# Reading a nanobody interface on a transhydrogenase subunit

The target is the NAD/NADP transhydrogenase alpha subunit from Sorangium cellulosum, or possibly one domain of it. The site is largely helical, with many charged side chains.

Target sequence: MPEMRFVIEWPSGEQQVCYSPSLVVKEHLDVGESYDLDDFVSRCRTALDIASERVFKKYGFPCSLARAEAARIASAAARFHGRSGAKVRVLRFVE

Starting nanobody: EVQLVESGGGVVQPGGSLRLSCVASRIIDDGTYMAWYRQTPGNQRDWLATILRGDRTNYADSVKGRFTVSRDNAKNTVYLQMNSLRPEDTALYYCRDEIDDYWGQGTLVTVSS

Predicted starting complex, target first:
């Protein structure tokens, strides 16, 4: 099952390389787009839930890496809660 | 192989409502994540909404509060209720099985005075 990474830029300018066990992330995020913080987290959670379910259907077990990545993204995003206009930019996909 | 057939598209005035349907050729169950996307000419398909396990739903910000995704597993059907429609909602609307990666052929929605 093809996996990928996606590189983002937090409101601070810090970059993060994120993991997905499925290419479905490419259908929920657009390269070059900036998303409000909560919208970005919701899109990642949705895409990673789909990715985990794809792994489950194929192998019989949920993908622990997808769940961990969703949690890492949500935790990292919490640093910026309460900042007006905080945006996350999607820089590129890495396959 | 799965076939997805959308219906319910049409012409509606701004502020109006439409309900789209997507009938699947095989069983939709709790492990089937169904989604709606839309596409305008010259652009990529935009994700709108997904219904997940336990009937949890997630929406793109552009449609949150106006669109509602739901399903009737007994009928192998997924719905998109679209309210408060705007001209920018004019698009070809696609149903997708997010898990097995099947797409419907689309149903056209035109929002125009």

Every structure and outcome here is computed, and none is confirmed by experiment. Residues are numbered sequentially along each chain, without an antibody numbering scheme. Each design makes one swap in the nanobody's parent sequence, meaning the best so far, and only improvements are carried forward.

## The CDR1 and CDR2 loops

Is predicted binding enhanced by swapping Tyr33 to Ile? No, it is essentially unaltered. In CDR1, tyrosine rests against target Asp49, Ile50 and Glu53, and isoleucine keeps the last two. Hydrogen bonds to target His28 disappear, perhaps offset by a new salt bridge between binder Glu98 and target Arg54.

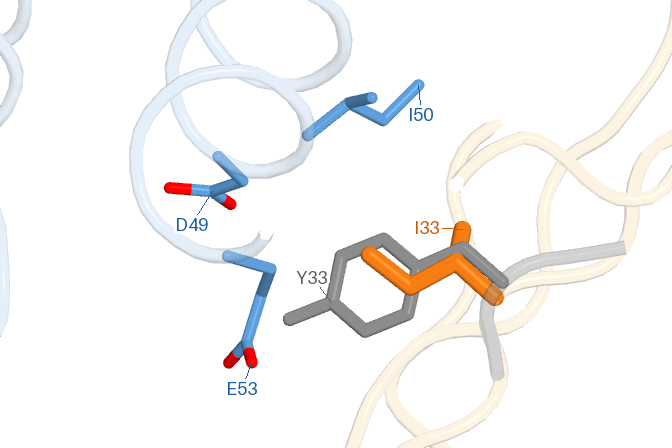
Tyr33 to Ile, with the old side chain gray, the new one orange, and target Asp49, Ile50 and Glu53 blue. Only one of the repeated predictions is pictured each time, with dashes for its possible hydrogen bonds; the discussion ignores those that don't recur across predictions.

With Asn58 to Leu in CDR2, how does the design compare with the parent sequence? It is predicted to bind far worse. Asparagine hydrogen-bonds to target Thr46, whereas the leucine design has no reliable placement on the target. A bulkier, branched hydrocarbon may fit poorly here.

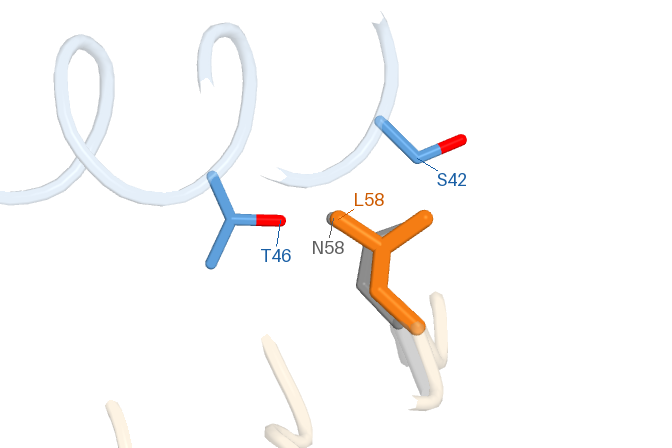
Asn58 to Leu, beside target Ser42 and Thr46.

## The CDR3 loop

Is Glu98 to Gln an upgrade for binding? No, it is a large predicted downgrade. Glutamate hydrogen-bonds to target His28, touches Ile50 and has a backbone hydrogen bond with Arg54. Glutamine is similar in shape but yields no convincing complex, suggesting that the negative charge matters.

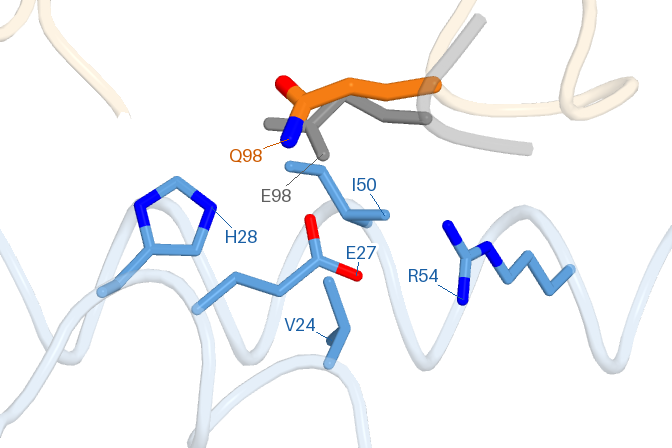
Glu98 to Gln, among target Glu27, His28, Ile50 and Arg54.

Is Ile99 to Ser an upgrade or a downgrade? A downgrade in predicted binding. Isoleucine lies against target Ile50, Glu53, Arg54 and Lys57, while serine reaches only Lys57. Long charged side chains have hydrocarbon stems that a nonpolar neighbour can cover. New salt bridges from binder Glu98 and Asp101 to target Arg54 apparently cannot replace that packing.

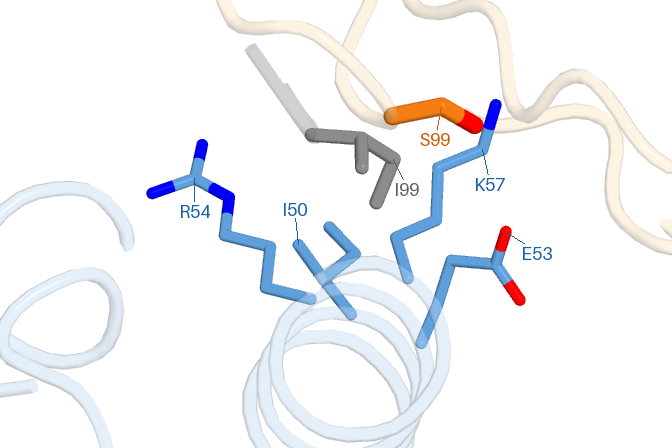
Ile99 to Ser, with target Ile50, Glu53, Arg54 and Lys57.

What does Ile99 to Trp do to target engagement? It is expected to weaken it greatly. No dependable bound arrangement emerges. Tryptophan is hydrophobic too, but its rigid rings may be too large for the space isoleucine fills.

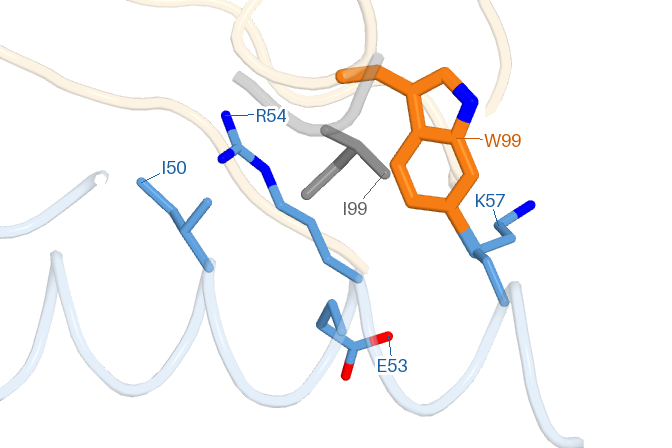
Ile99 to Trp, near target Ile50, Glu53, Arg54 and Lys57.

## Around target Glu53

Does Tyr33 to Trp enhance binding? No, predicted binding is diminished. Both rings meet target Asp49, Ile50 and Glu53, so the contacts do not explain the loss.

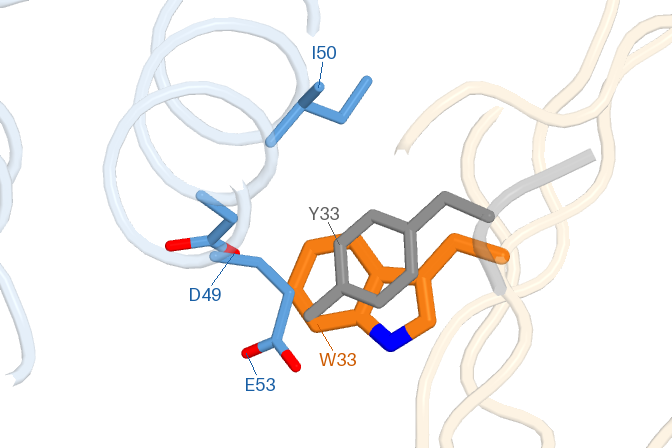
Tyr33 to Trp, beside target Asp49, Ile50 and Glu53.

After Gly31 to Pro in CDR1, how does the design compare with its parent? Its modelled binding is worse. Glycine grazes target Glu53, proline makes no lasting contact, and binder Arg56 loses its salt bridge to target Asp49. Proline restricts the backbone, which may disturb the neighbouring loops.

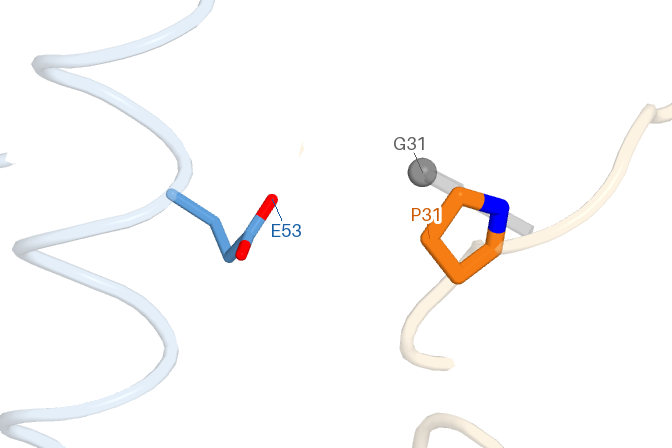
Gly31 to Pro, with target Glu53.

Is Ile99 to Asp, in CDR3, an upgrade over the parent sequence? No, predicted binding falls sharply, and the design cannot be placed with confidence. Although target Arg54 and Lys57 are positive, aspartate would also bring a negative charge beside target Glu53 and give up nonpolar contact with Ile50.

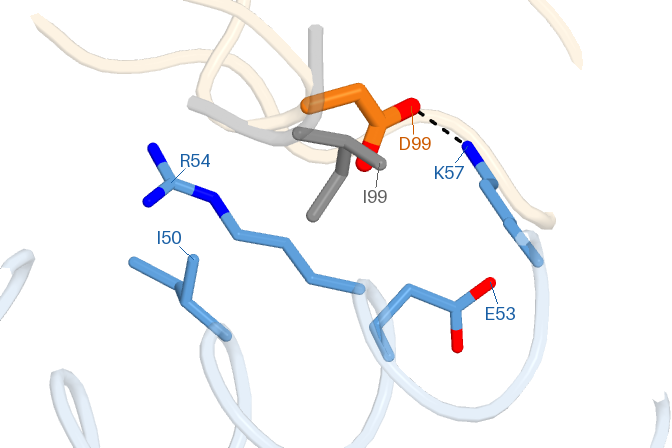
Ile99 to Asp, among target Ile50, Glu53, Arg54 and Lys57.

## Around target Arg54 and Thr46

Is Asp101 to Glu, also in CDR3, an upgrade or a downgrade? An upgrade in predicted binding, and this design becomes the parent sequence. Aspartate only brushes target Arg54, while glutamate lies against it and forms a salt bridge. The extra methylene group probably brings the same charge within reach.

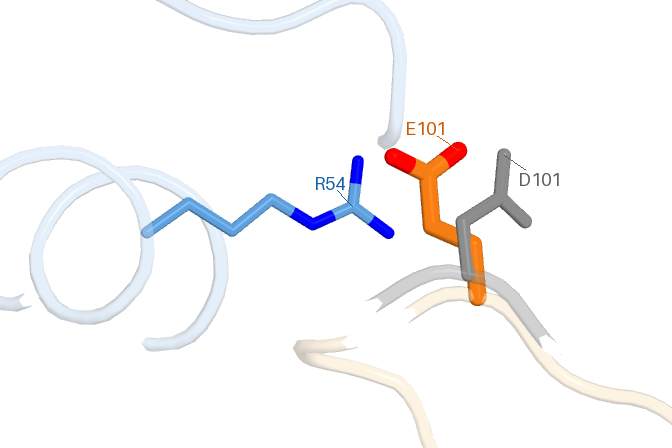
Asp101 to Glu, beside target Arg54.

What follows for engagement from Glu98 to Leu? It is predicted to be much weaker. Leucine keeps the contact with target Ile50 and the backbone bond with Arg54, and removes a like charge near Glu27, but cannot hydrogen-bond to His28. Binder Tyr37 trades its bond to target His28 for one to Glu27, and binder Trp47 and Leu52 lose some packing. As with glutamine, a neutral side chain seems insufficient.

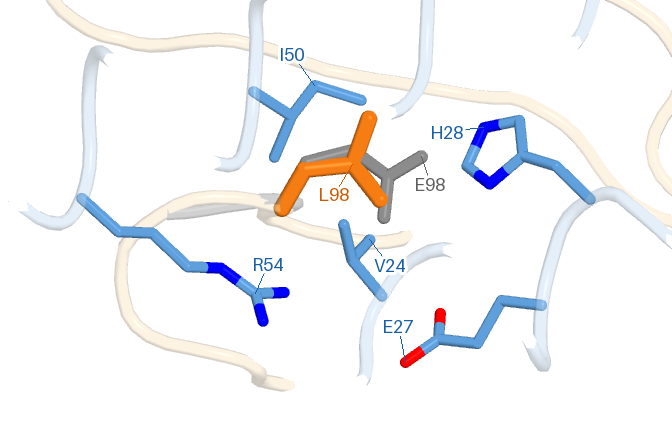
Glu98 to Leu, with target Glu27, His28, Ile50 and Arg54.

Is binding enhanced by Asn58 to Ala? Yes, predicted binding improves, and alanine joins Glu101 in the parent sequence. The hydrogen bond to target Thr46 gives way to simple packing against it. That bond therefore looks dispensable, and leucine's trouble more likely lies in its size or shape.

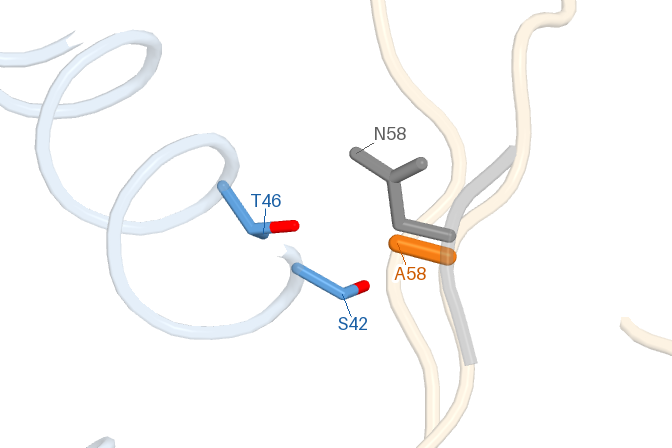
Asn58 to Ala, near target Ser42 and Thr46.

## Across the three binding loops

With Arg96 to Trp in CDR3, how does the design compare with the parent sequence? It is computed to bind far worse. In this parent, arginine forms a salt bridge with target Glu27, despite sitting near the positive target Arg54. Tryptophan gives no trustworthy complex, and lost charge, added bulk or both could be responsible.

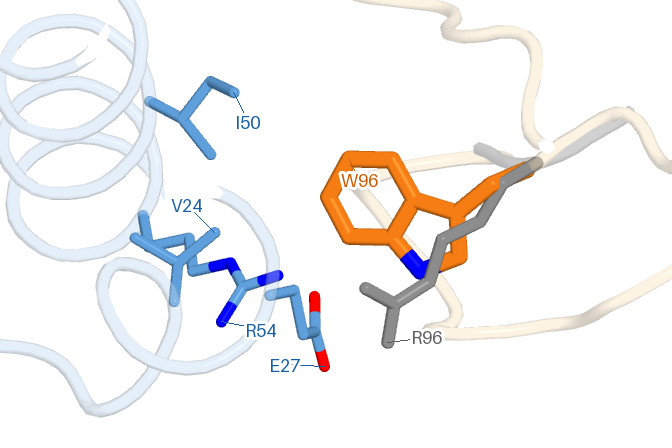
Arg96 to Trp, overlaid on the parent's pose, with target Val24, Glu27, Ile50 and Arg54.

Is Tyr33 to Met an upgrade? No, the prediction is a sideways move. Like isoleucine, methionine keeps target Ile50 and Glu53 but releases Asp49. Again the hydrogen bonds to target His28 go, and binder Glu98 gains a salt bridge with target Arg54. An aromatic ring appears optional here.

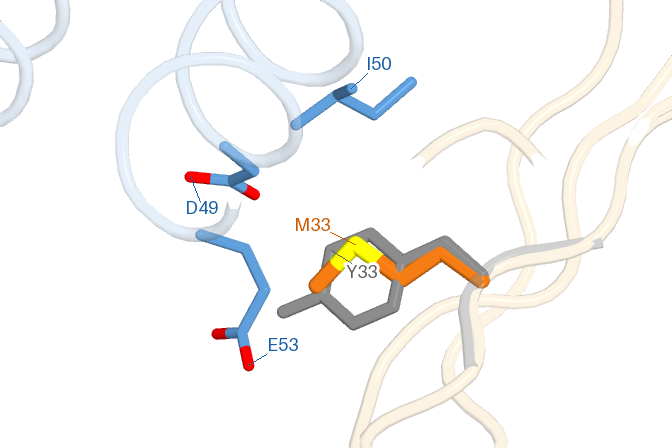
Tyr33 to Met, with target Asp49, Ile50 and Glu53.

Is Gly54 to Asn in CDR2 an upgrade or a downgrade? Neither, as predicted binding stays about level. Neither residue makes a consistent contact with the target, which may explain the tolerance. Binder Glu98 picks up a salt bridge to target Arg54 without evident benefit.

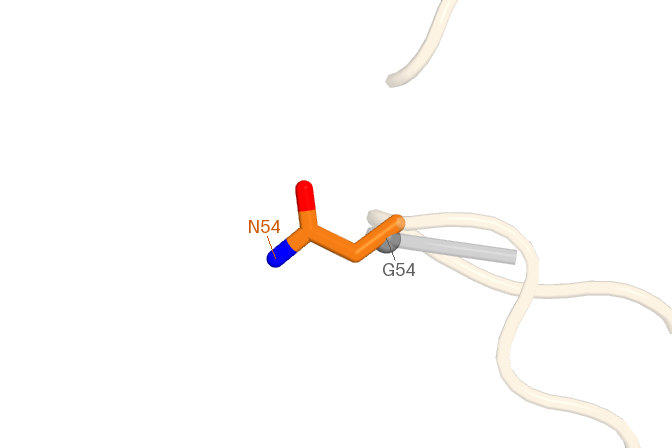
Gly54 to Asn, with no target residue near enough to draw.

How does Arg96 to Leu affect engagement? It is expected to be far weaker. Leucine loses the salt bridge to target Glu27 and finds no stable partner. New contacts from binder Tyr33 to target Asp49 and binder Asp100 to target Lys57 do not compensate. With both leucine and tryptophan faring badly, the missing charge pair is the likeliest shared cause.

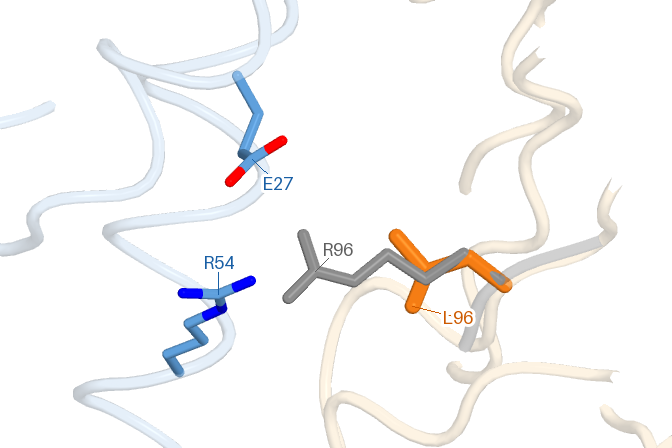
Arg96 to Leu, near target Glu27 and Arg54.

Does Ala58 to Asp enhance binding? No, predicted binding is essentially unchanged, so alanine stays. Aspartate touches target Thr46 and adds a hydrogen bond to it, while binder Arg56 comes near the similarly charged target Arg45. These effects may cancel.

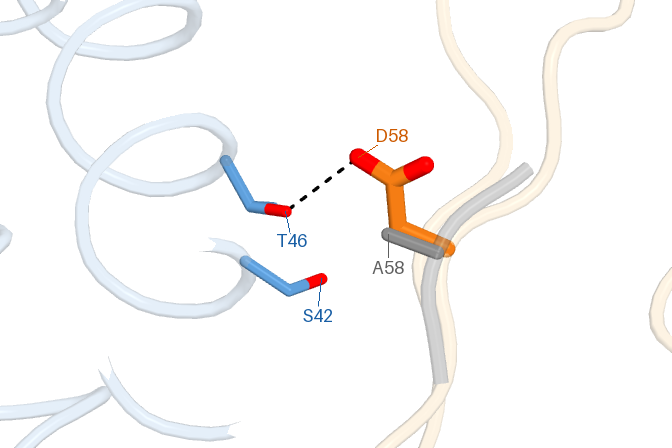
Ala58 to Asp, beside target Ser42 and Thr46.

Following Thr50 to His in CDR2, how does the design compare with its parent? It is predicted to bind much worse. Threonine sits against target Thr46, whereas histidine leaves the nanobody's placement uncertain. Its larger ring may crowd a closely fitted spot.

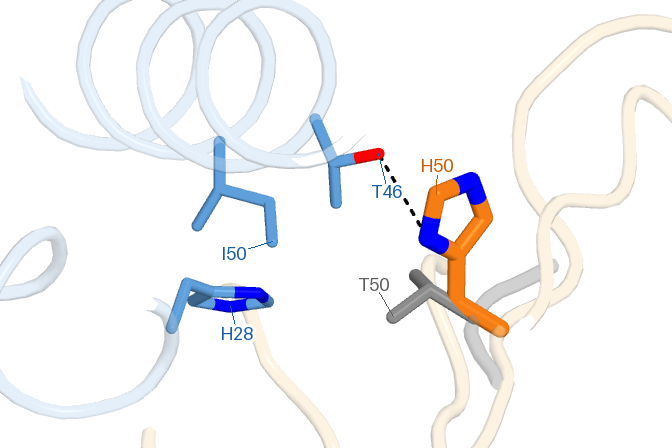
Thr50 to His, with target His28, Thr46 and Ile50.

## The whole interface

The best design combines Asp101 to Glu with Asn58 to Ala. Its predicted binding is far better than the starting nanobody's, and its interface is modelled with confidence.

Final sequence: EVQLVESGGGVVQPGGSLRLSCVASRIIDDGTYMAWYRQTPGNQRDWLATILRGDRTAYADSVKGRFTVSRDNAKNTVYLQMNSLRPEDTALYYCRDEIDEYWGQGTLVTVSS

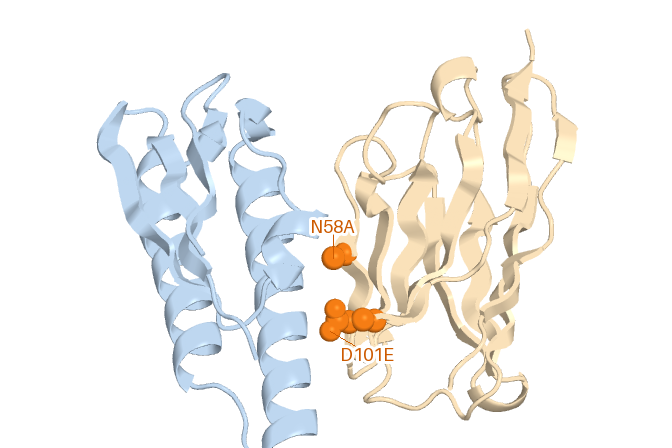
The final complex, with the target pale blue, the binder pale orange, and the changed side chains, Ala58 and Glu101, as orange spheres.

The predictions favor a CDR3 with well-placed charges: binder Arg96 facing target Glu27, binder Glu98 near target His28 and Arg54, and a glutamate at binder position 101 to reach that same arginine. Alongside them, binder Ile99 supplies medium-sized nonpolar packing against target Ile50 and its charged neighbours.

Against target Thr46, they favor compact binder side chains: threonine at 50 and alanine at 58, where aspartate does about as well. Binder position 33 accepts tyrosine, isoleucine or methionine. The choices they disfavor in the binder are neutral replacements at 96 or 98, small polar or acidic residues at 99, tryptophan at 33 or 99, proline at 31, and extra bulk at 50 or 58.